# Nanobody variants against a bacterial RNA methyltransferase

The starting design was a nanobody that could not be placed with any confidence on its target, a bacterial RNA methyltransferase. All structures and outcomes here came from computation, with nothing measured by experiment.

Target sequence: MAYNEFLTDRVSQFFLEKNVSFKIEKMMGGLCFMVDGKMCVGIVRDEIMARIDPDIYTASLLKPGCKEMNFTGRPIKGFVFLTDEATDLDVHLHYWLQLALDFNPKAKASKKRKKR

Starting nanobody: EVQLLESGGGEVQPGGSLRLSCAASGFTFSDYVMSWYRQAPGKQREWVSTILLHFRAFYAESVKGRFTISRDNAKNTLYLQMSSLRAEDTAVYYCATSTFEYTTPRNPDSIKYWGQGTLVTVKP

Residues are numbered sequentially along each chain, not by an antibody scheme. Each design was compared with its parent, the best design up to that point.

## Design 1: Phe100→Thr

Phe100→Thr, in the binder's CDR3, scored above the starting design and became the parent. The nanobody now had a defined pose, although Thr100 only grazed target Phe22 and Lys23. Removing a bulky ring may have let the loop settle, but the contacts alone did not explain the gain.

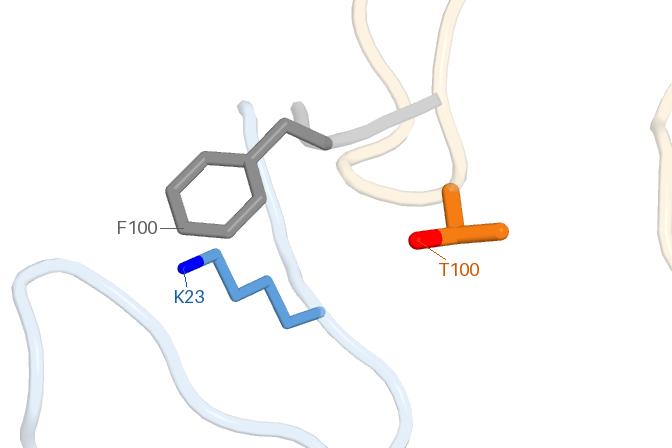
Phe100→Thr near target Lys23, with the old side chain in gray, the new one in orange and the target in blue. Only one of the repeated predictions is pictured each time, with dashes for its possible hydrogen bonds; a bond that most other predictions lack is treated as absent in the text.

## Design 2: His54→Phe/Glu101→Arg

His54→Phe/Glu101→Arg was strongly disfavored by the calculation. In the parent, CDR2 His54 lay against target Glu5, Thr8 and Asp9, while CDR3 Glu101 rested on target Lys23. The variant had no reliable placement. An arginine beside that lysine may have been repelled, but the substitutions were not separated.

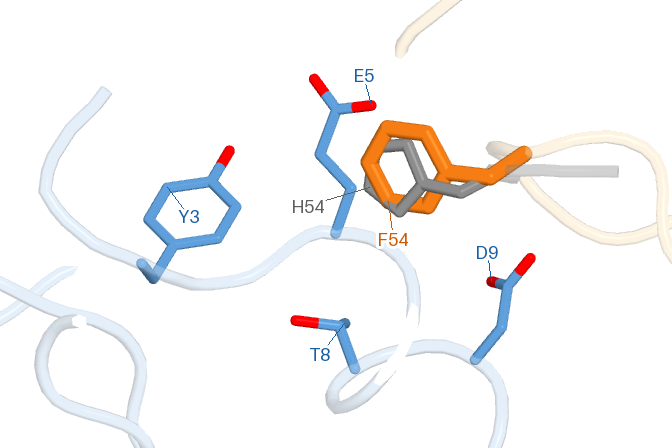
His54→Phe with target Tyr3, Glu5, Thr8 and Asp9.

## Design 3: His54→Phe/Phe58→Met

With His54→Phe/Phe58→Met, both in CDR2, the modelled interface improved greatly. Phe54 kept the histidine's contacts, including its backbone hydrogen bond to target Asp9, and also reached target Tyr3. Met58 covered target Gln13 and Leu16 as Phe58 had, and binder Leu53 gained a backbone hydrogen bond to Asp9.

Neither substitution could be credited alone, though the result cast suspicion on Arg101 in design 2. Both joined Thr100 in the new parent.

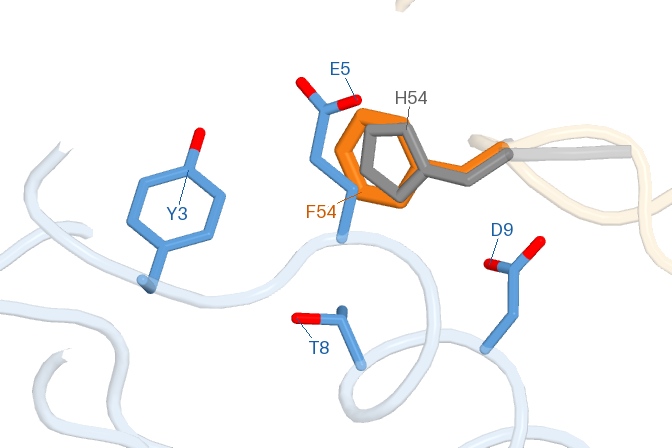
His54→Phe beside target Tyr3, Glu5, Thr8 and Asp9.

## Design 4: Phe54→Thr

Phe54→Thr came out far behind in the prediction. The parent's ring had spanned target Tyr3, Glu5, Thr8 and Asp9, and without it no dependable pose emerged. Threonine was probably too short to cover that surface.

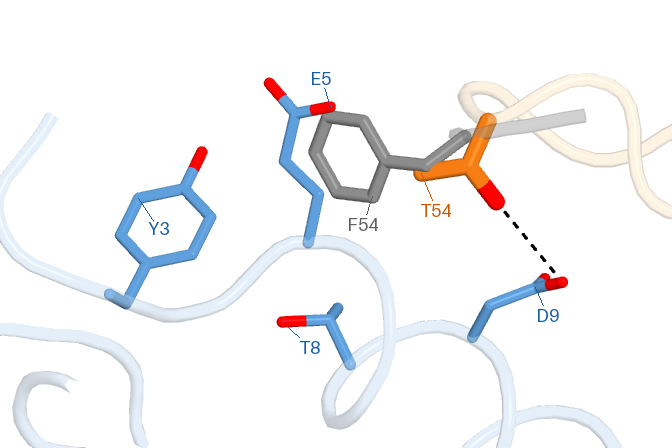
Phe54→Thr with target Tyr3, Glu5, Thr8 and Asp9.

## Design 5: Glu101→Tyr

Glu101→Tyr in CDR3 scored below the parent. Glutamate had touched target Ser21 and Lys23, whereas tyrosine kept only Lys23, and binder Thr104 lost its hydrogen bond to target Asn19. The acid may have suited the neighboring lysine better, or the ring may have nudged the loop out of position.

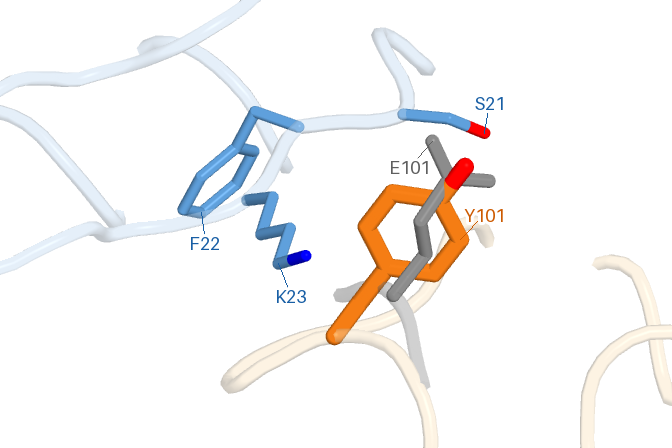
Glu101→Tyr alongside target Ser21, Phe22 and Lys23.

## Design 6: Arg56→Trp/Glu101→Tyr

Arg56→Trp/Glu101→Tyr was far inferior by the score. CDR2 Arg56 had lain along target Asp9, Arg10 and Gln13, hydrogen bonding to Gln13 and, through its backbone, to Asp9. Tryptophan lost those bonds and the Arg10 contact, and Tyr101 made no consistent contact.

Target Glu17 gained packing from binder Met58 and a salt bridge with binder Arg106, but these did not compensate. Since Glu101→Tyr alone had cost less, replacing Arg56 likely added to the damage.

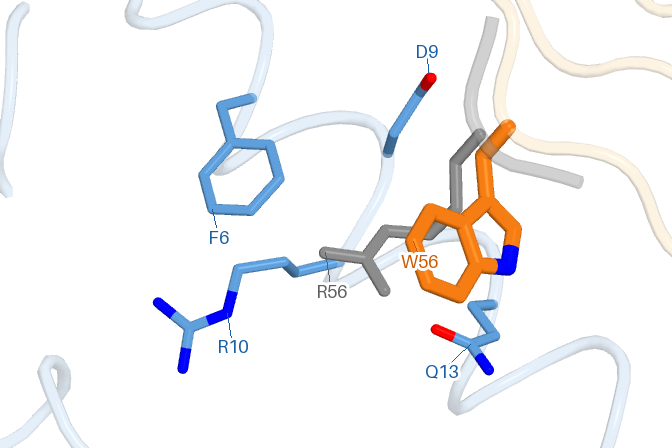
Arg56→Trp with target Phe6, Asp9, Arg10 and Gln13.

## Design 7: Phe54→Leu

The modelled interface deteriorated sharply with Phe54→Leu, and the nanobody's position became uncertain. Leucine preserved hydrophobic character, so the target patch around Tyr3 and Thr8 seemed to need the breadth of a flat ring as well.

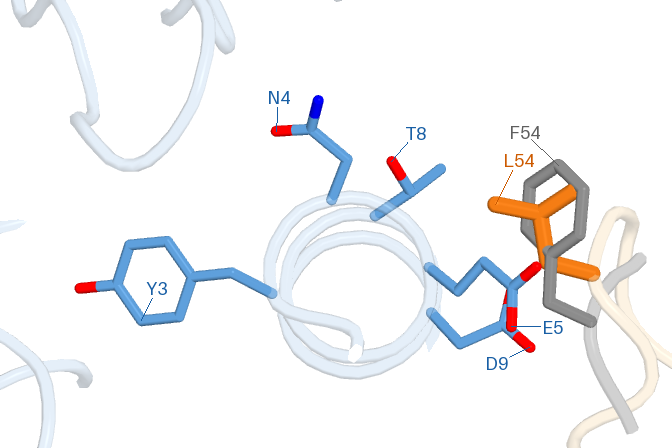
Phe54→Leu near target Tyr3, Asn4, Glu5, Thr8 and Asp9.

## Design 8: Phe54→Arg

Phe54→Arg scored far below the parent. A positive charge might have complemented target Glu5 and Asp9, yet no convincing pose was found. Charge on a flexible chain apparently could not replace the ring's packing.

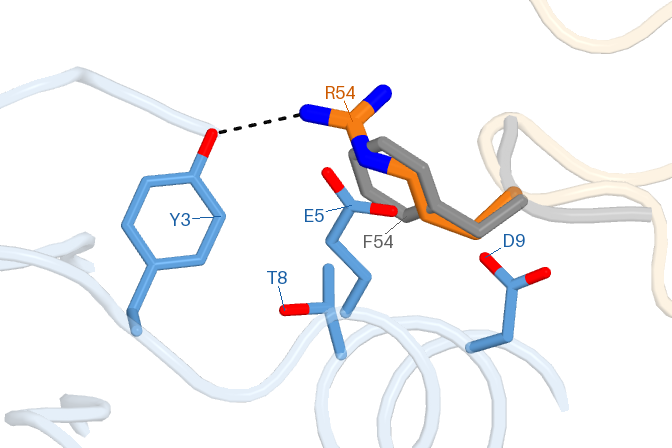
Phe54→Arg with target Tyr3, Glu5, Thr8 and Asp9.

## Design 9: Leu52→Lys

The calculation heavily disfavored Leu52→Lys in CDR2. Leucine had sat against Asp9, Ser12 and Gln13 on the target helix, while the lysine variant could not be placed reliably. One plausible reason was the cost of burying a charge where the surfaces met.

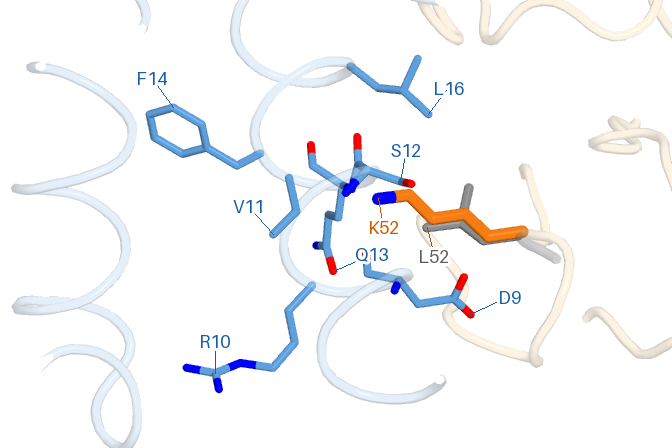
Leu52→Lys overlaid on the parent's pose, with target residues including Asp9, Ser12, Gln13 and Leu16.

## Design 10: Arg56→Tyr/Glu101→Tyr

Arg56→Tyr/Glu101→Tyr fell far behind the parent in the prediction. Tyr56 retained the backbone bond to target Asp9 and packing against Asp9 and Gln13, but lost the Gln13 hydrogen bond and the Arg10 contact. Tyr101 touched target Phe22 and Lys23, giving up Ser21.

Taken with design 6, this suggested that Arg56's reach and hydrogen bonding outweighed any repulsion from target Arg10.

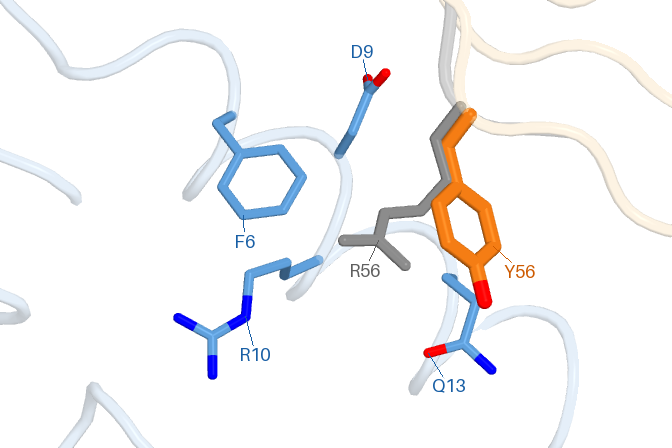
Arg56→Tyr beside target Phe6, Asp9, Arg10 and Gln13.

## Design 11: Phe55→Trp

Phe55→Trp in CDR2 proved much inferior by the score. Phe55 had engaged the target only through a backbone hydrogen bond to Asp9. Tryptophan kept that bond and added packing against target Phe6, so the contacts did not account for the loss.

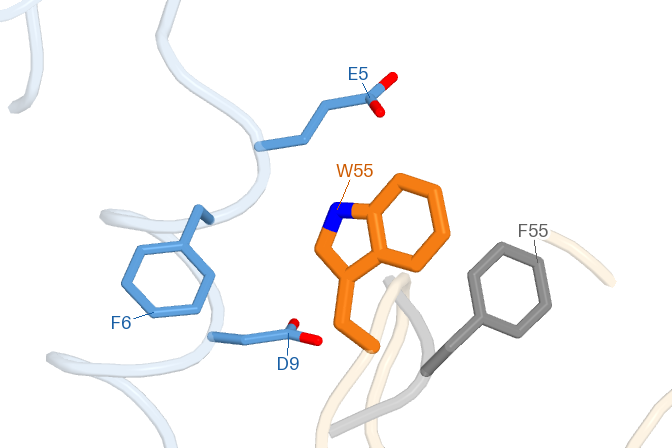
Phe55→Trp with target Glu5, Phe6 and Asp9.

## Design 12: Leu53→Asn

Leu53→Asn was disfavored by a wide margin, leaving no trustworthy pose. Leu53's only target contact had been its backbone hydrogen bond to Asp9, which asparagine could in principle also make. The leucine side chain may therefore have helped hold CDR2 in shape.

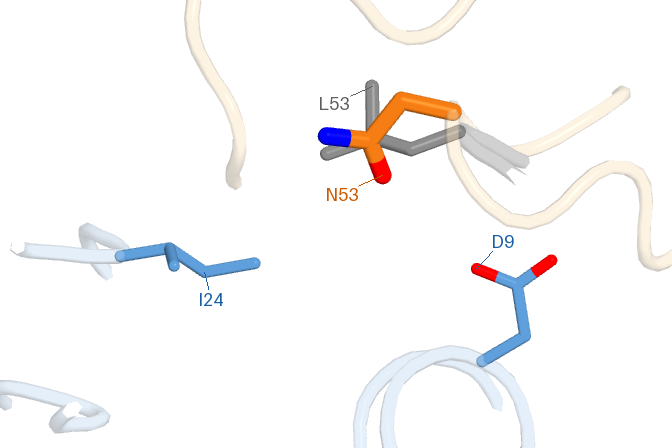
Leu53→Asn overlaid on the parent's pose, with target Asp9 and Ile24.

## Design 13: Phe54→Lys/Tyr102→Trp

With Phe54→Lys/Tyr102→Trp, the modelled interface deteriorated greatly. Lys54 formed a salt bridge with target Glu5 and touched Phe6, but abandoned Tyr3 and Thr8, and binder Arg56 lost its backbone bond to Asp9.

In CDR3, Trp102 still lay against target Phe22 and Ile24 but lacked tyrosine's backbone-to-backbone hydrogen bond with Phe22. Either substitution could have been responsible, and the salt bridge did not rescue the pair.

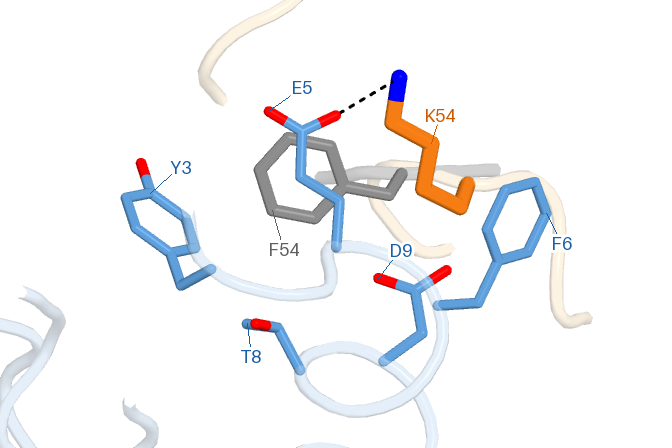
Phe54→Lys near target Tyr3, Glu5, Phe6, Thr8 and Asp9.

## Design 14: Leu52→Phe

Leu52→Phe scored far below the parent. The ring kept leucine's contacts with target Asp9, Ser12 and Gln13 and extended to Leu16, but binder Thr104 lost its hydrogen bond to target Asn19. Extra bulk against the helix may have shifted how CDR3 sat.

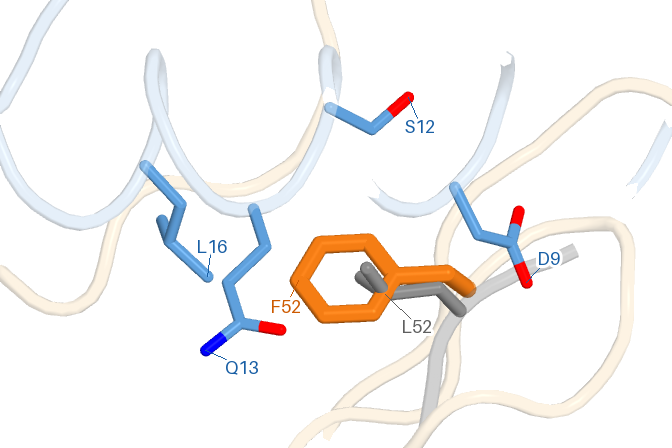
Leu52→Phe with target Asp9, Ser12, Gln13 and Leu16.

## Design 15: Leu52→Phe/Phe54→Ile

Leu52→Phe/Phe54→Ile came out far behind in the prediction. Both parent residues had rested on the target helix, whereas this variant had no settled placement. Phe52 had already been costly alone, so isoleucine's share was unclear. Design 3 remained the parent.

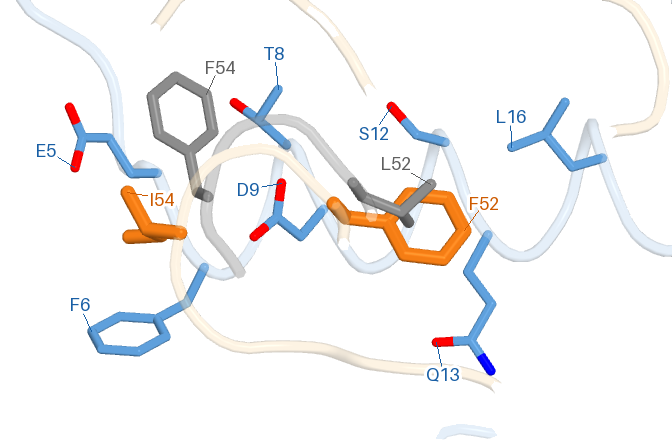
Leu52→Phe/Phe54→Ile with target residues including Glu5, Thr8, Asp9, Ser12 and Gln13.

## Design 16: Thr104→Asn

Thr104→Asn in CDR3 was favored by the calculation and was kept. Like threonine, asparagine touched and hydrogen bonded to target Asn19, while binder Met58 lost its contact with target Leu16. The amide may have offered better bonding geometry, but the contacts showed no clear reason for the gain.

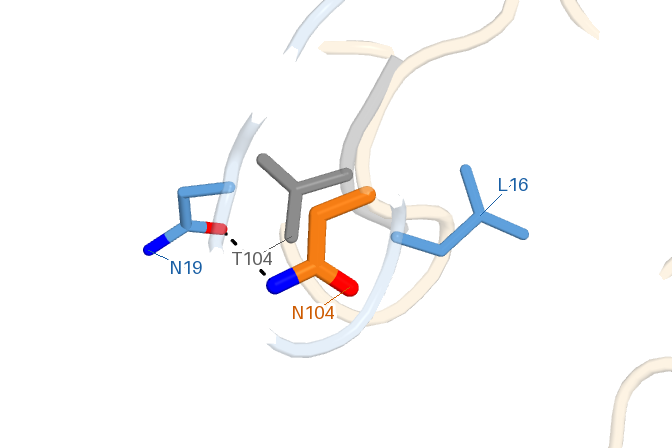
Thr104→Asn beside target Leu16 and Asn19.

## The final design and what this target wants

Design 16 was the best overall, carrying His54→Phe/Phe58→Met/Phe100→Thr/Thr104→Asn. It scored far above the start, and its interface was predicted with confidence.

Final nanobody: EVQLLESGGGEVQPGGSLRLSCAASGFTFSDYVMSWYRQAPGKQREWVSTILLFFRAMYAESVKGRFTISRDNAKNTLYLQMSSLRAEDTAVYYCATSTTEYTNPRNPDSIKYWGQGTLVTVKP

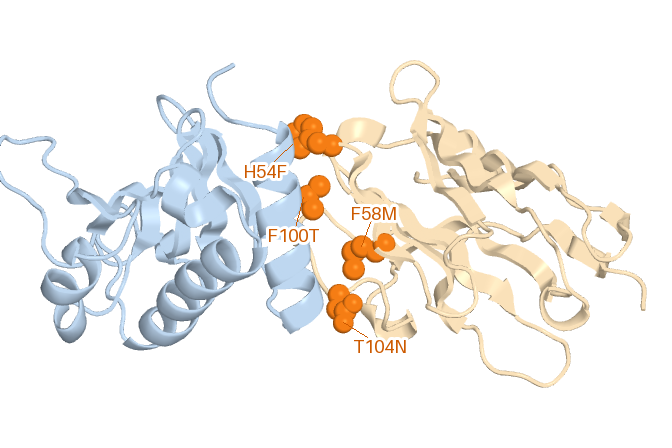
The final complex, with the target in pale blue, the binder in pale orange and side chains that differ from the start as orange spheres.

The predictions favored a CDR2 that gripped target Asp9 through the backbone of binder residues 53 to 56. The preferred side chains were leucine at 52 against the helix, phenylalanine at 54 reaching target Tyr3, and arginine at 56 bonding to target Gln13. Leu53 and Phe55 mattered despite contacting only through their backbones. Met58 lay on Gln13, though its own contribution was never isolated.

In CDR3, the favored arrangement had a small threonine at 100, glutamate at 101 beside target Lys23, Tyr102 paired with the backbone of target Phe22, and asparagine at 104 bonding to target Asn19. Binder Thr103 and Pro105 rested on target Ser21 and Leu16, respectively.

The predictions argued against non-aromatic residues at 54, lysine or phenylalanine at 52, asparagine at 53, tryptophan at 55, tyrosine at 101 and, probably, aromatics at 56. An added contact or salt bridge was no guarantee of improvement, particularly when an existing hydrogen bond was lost.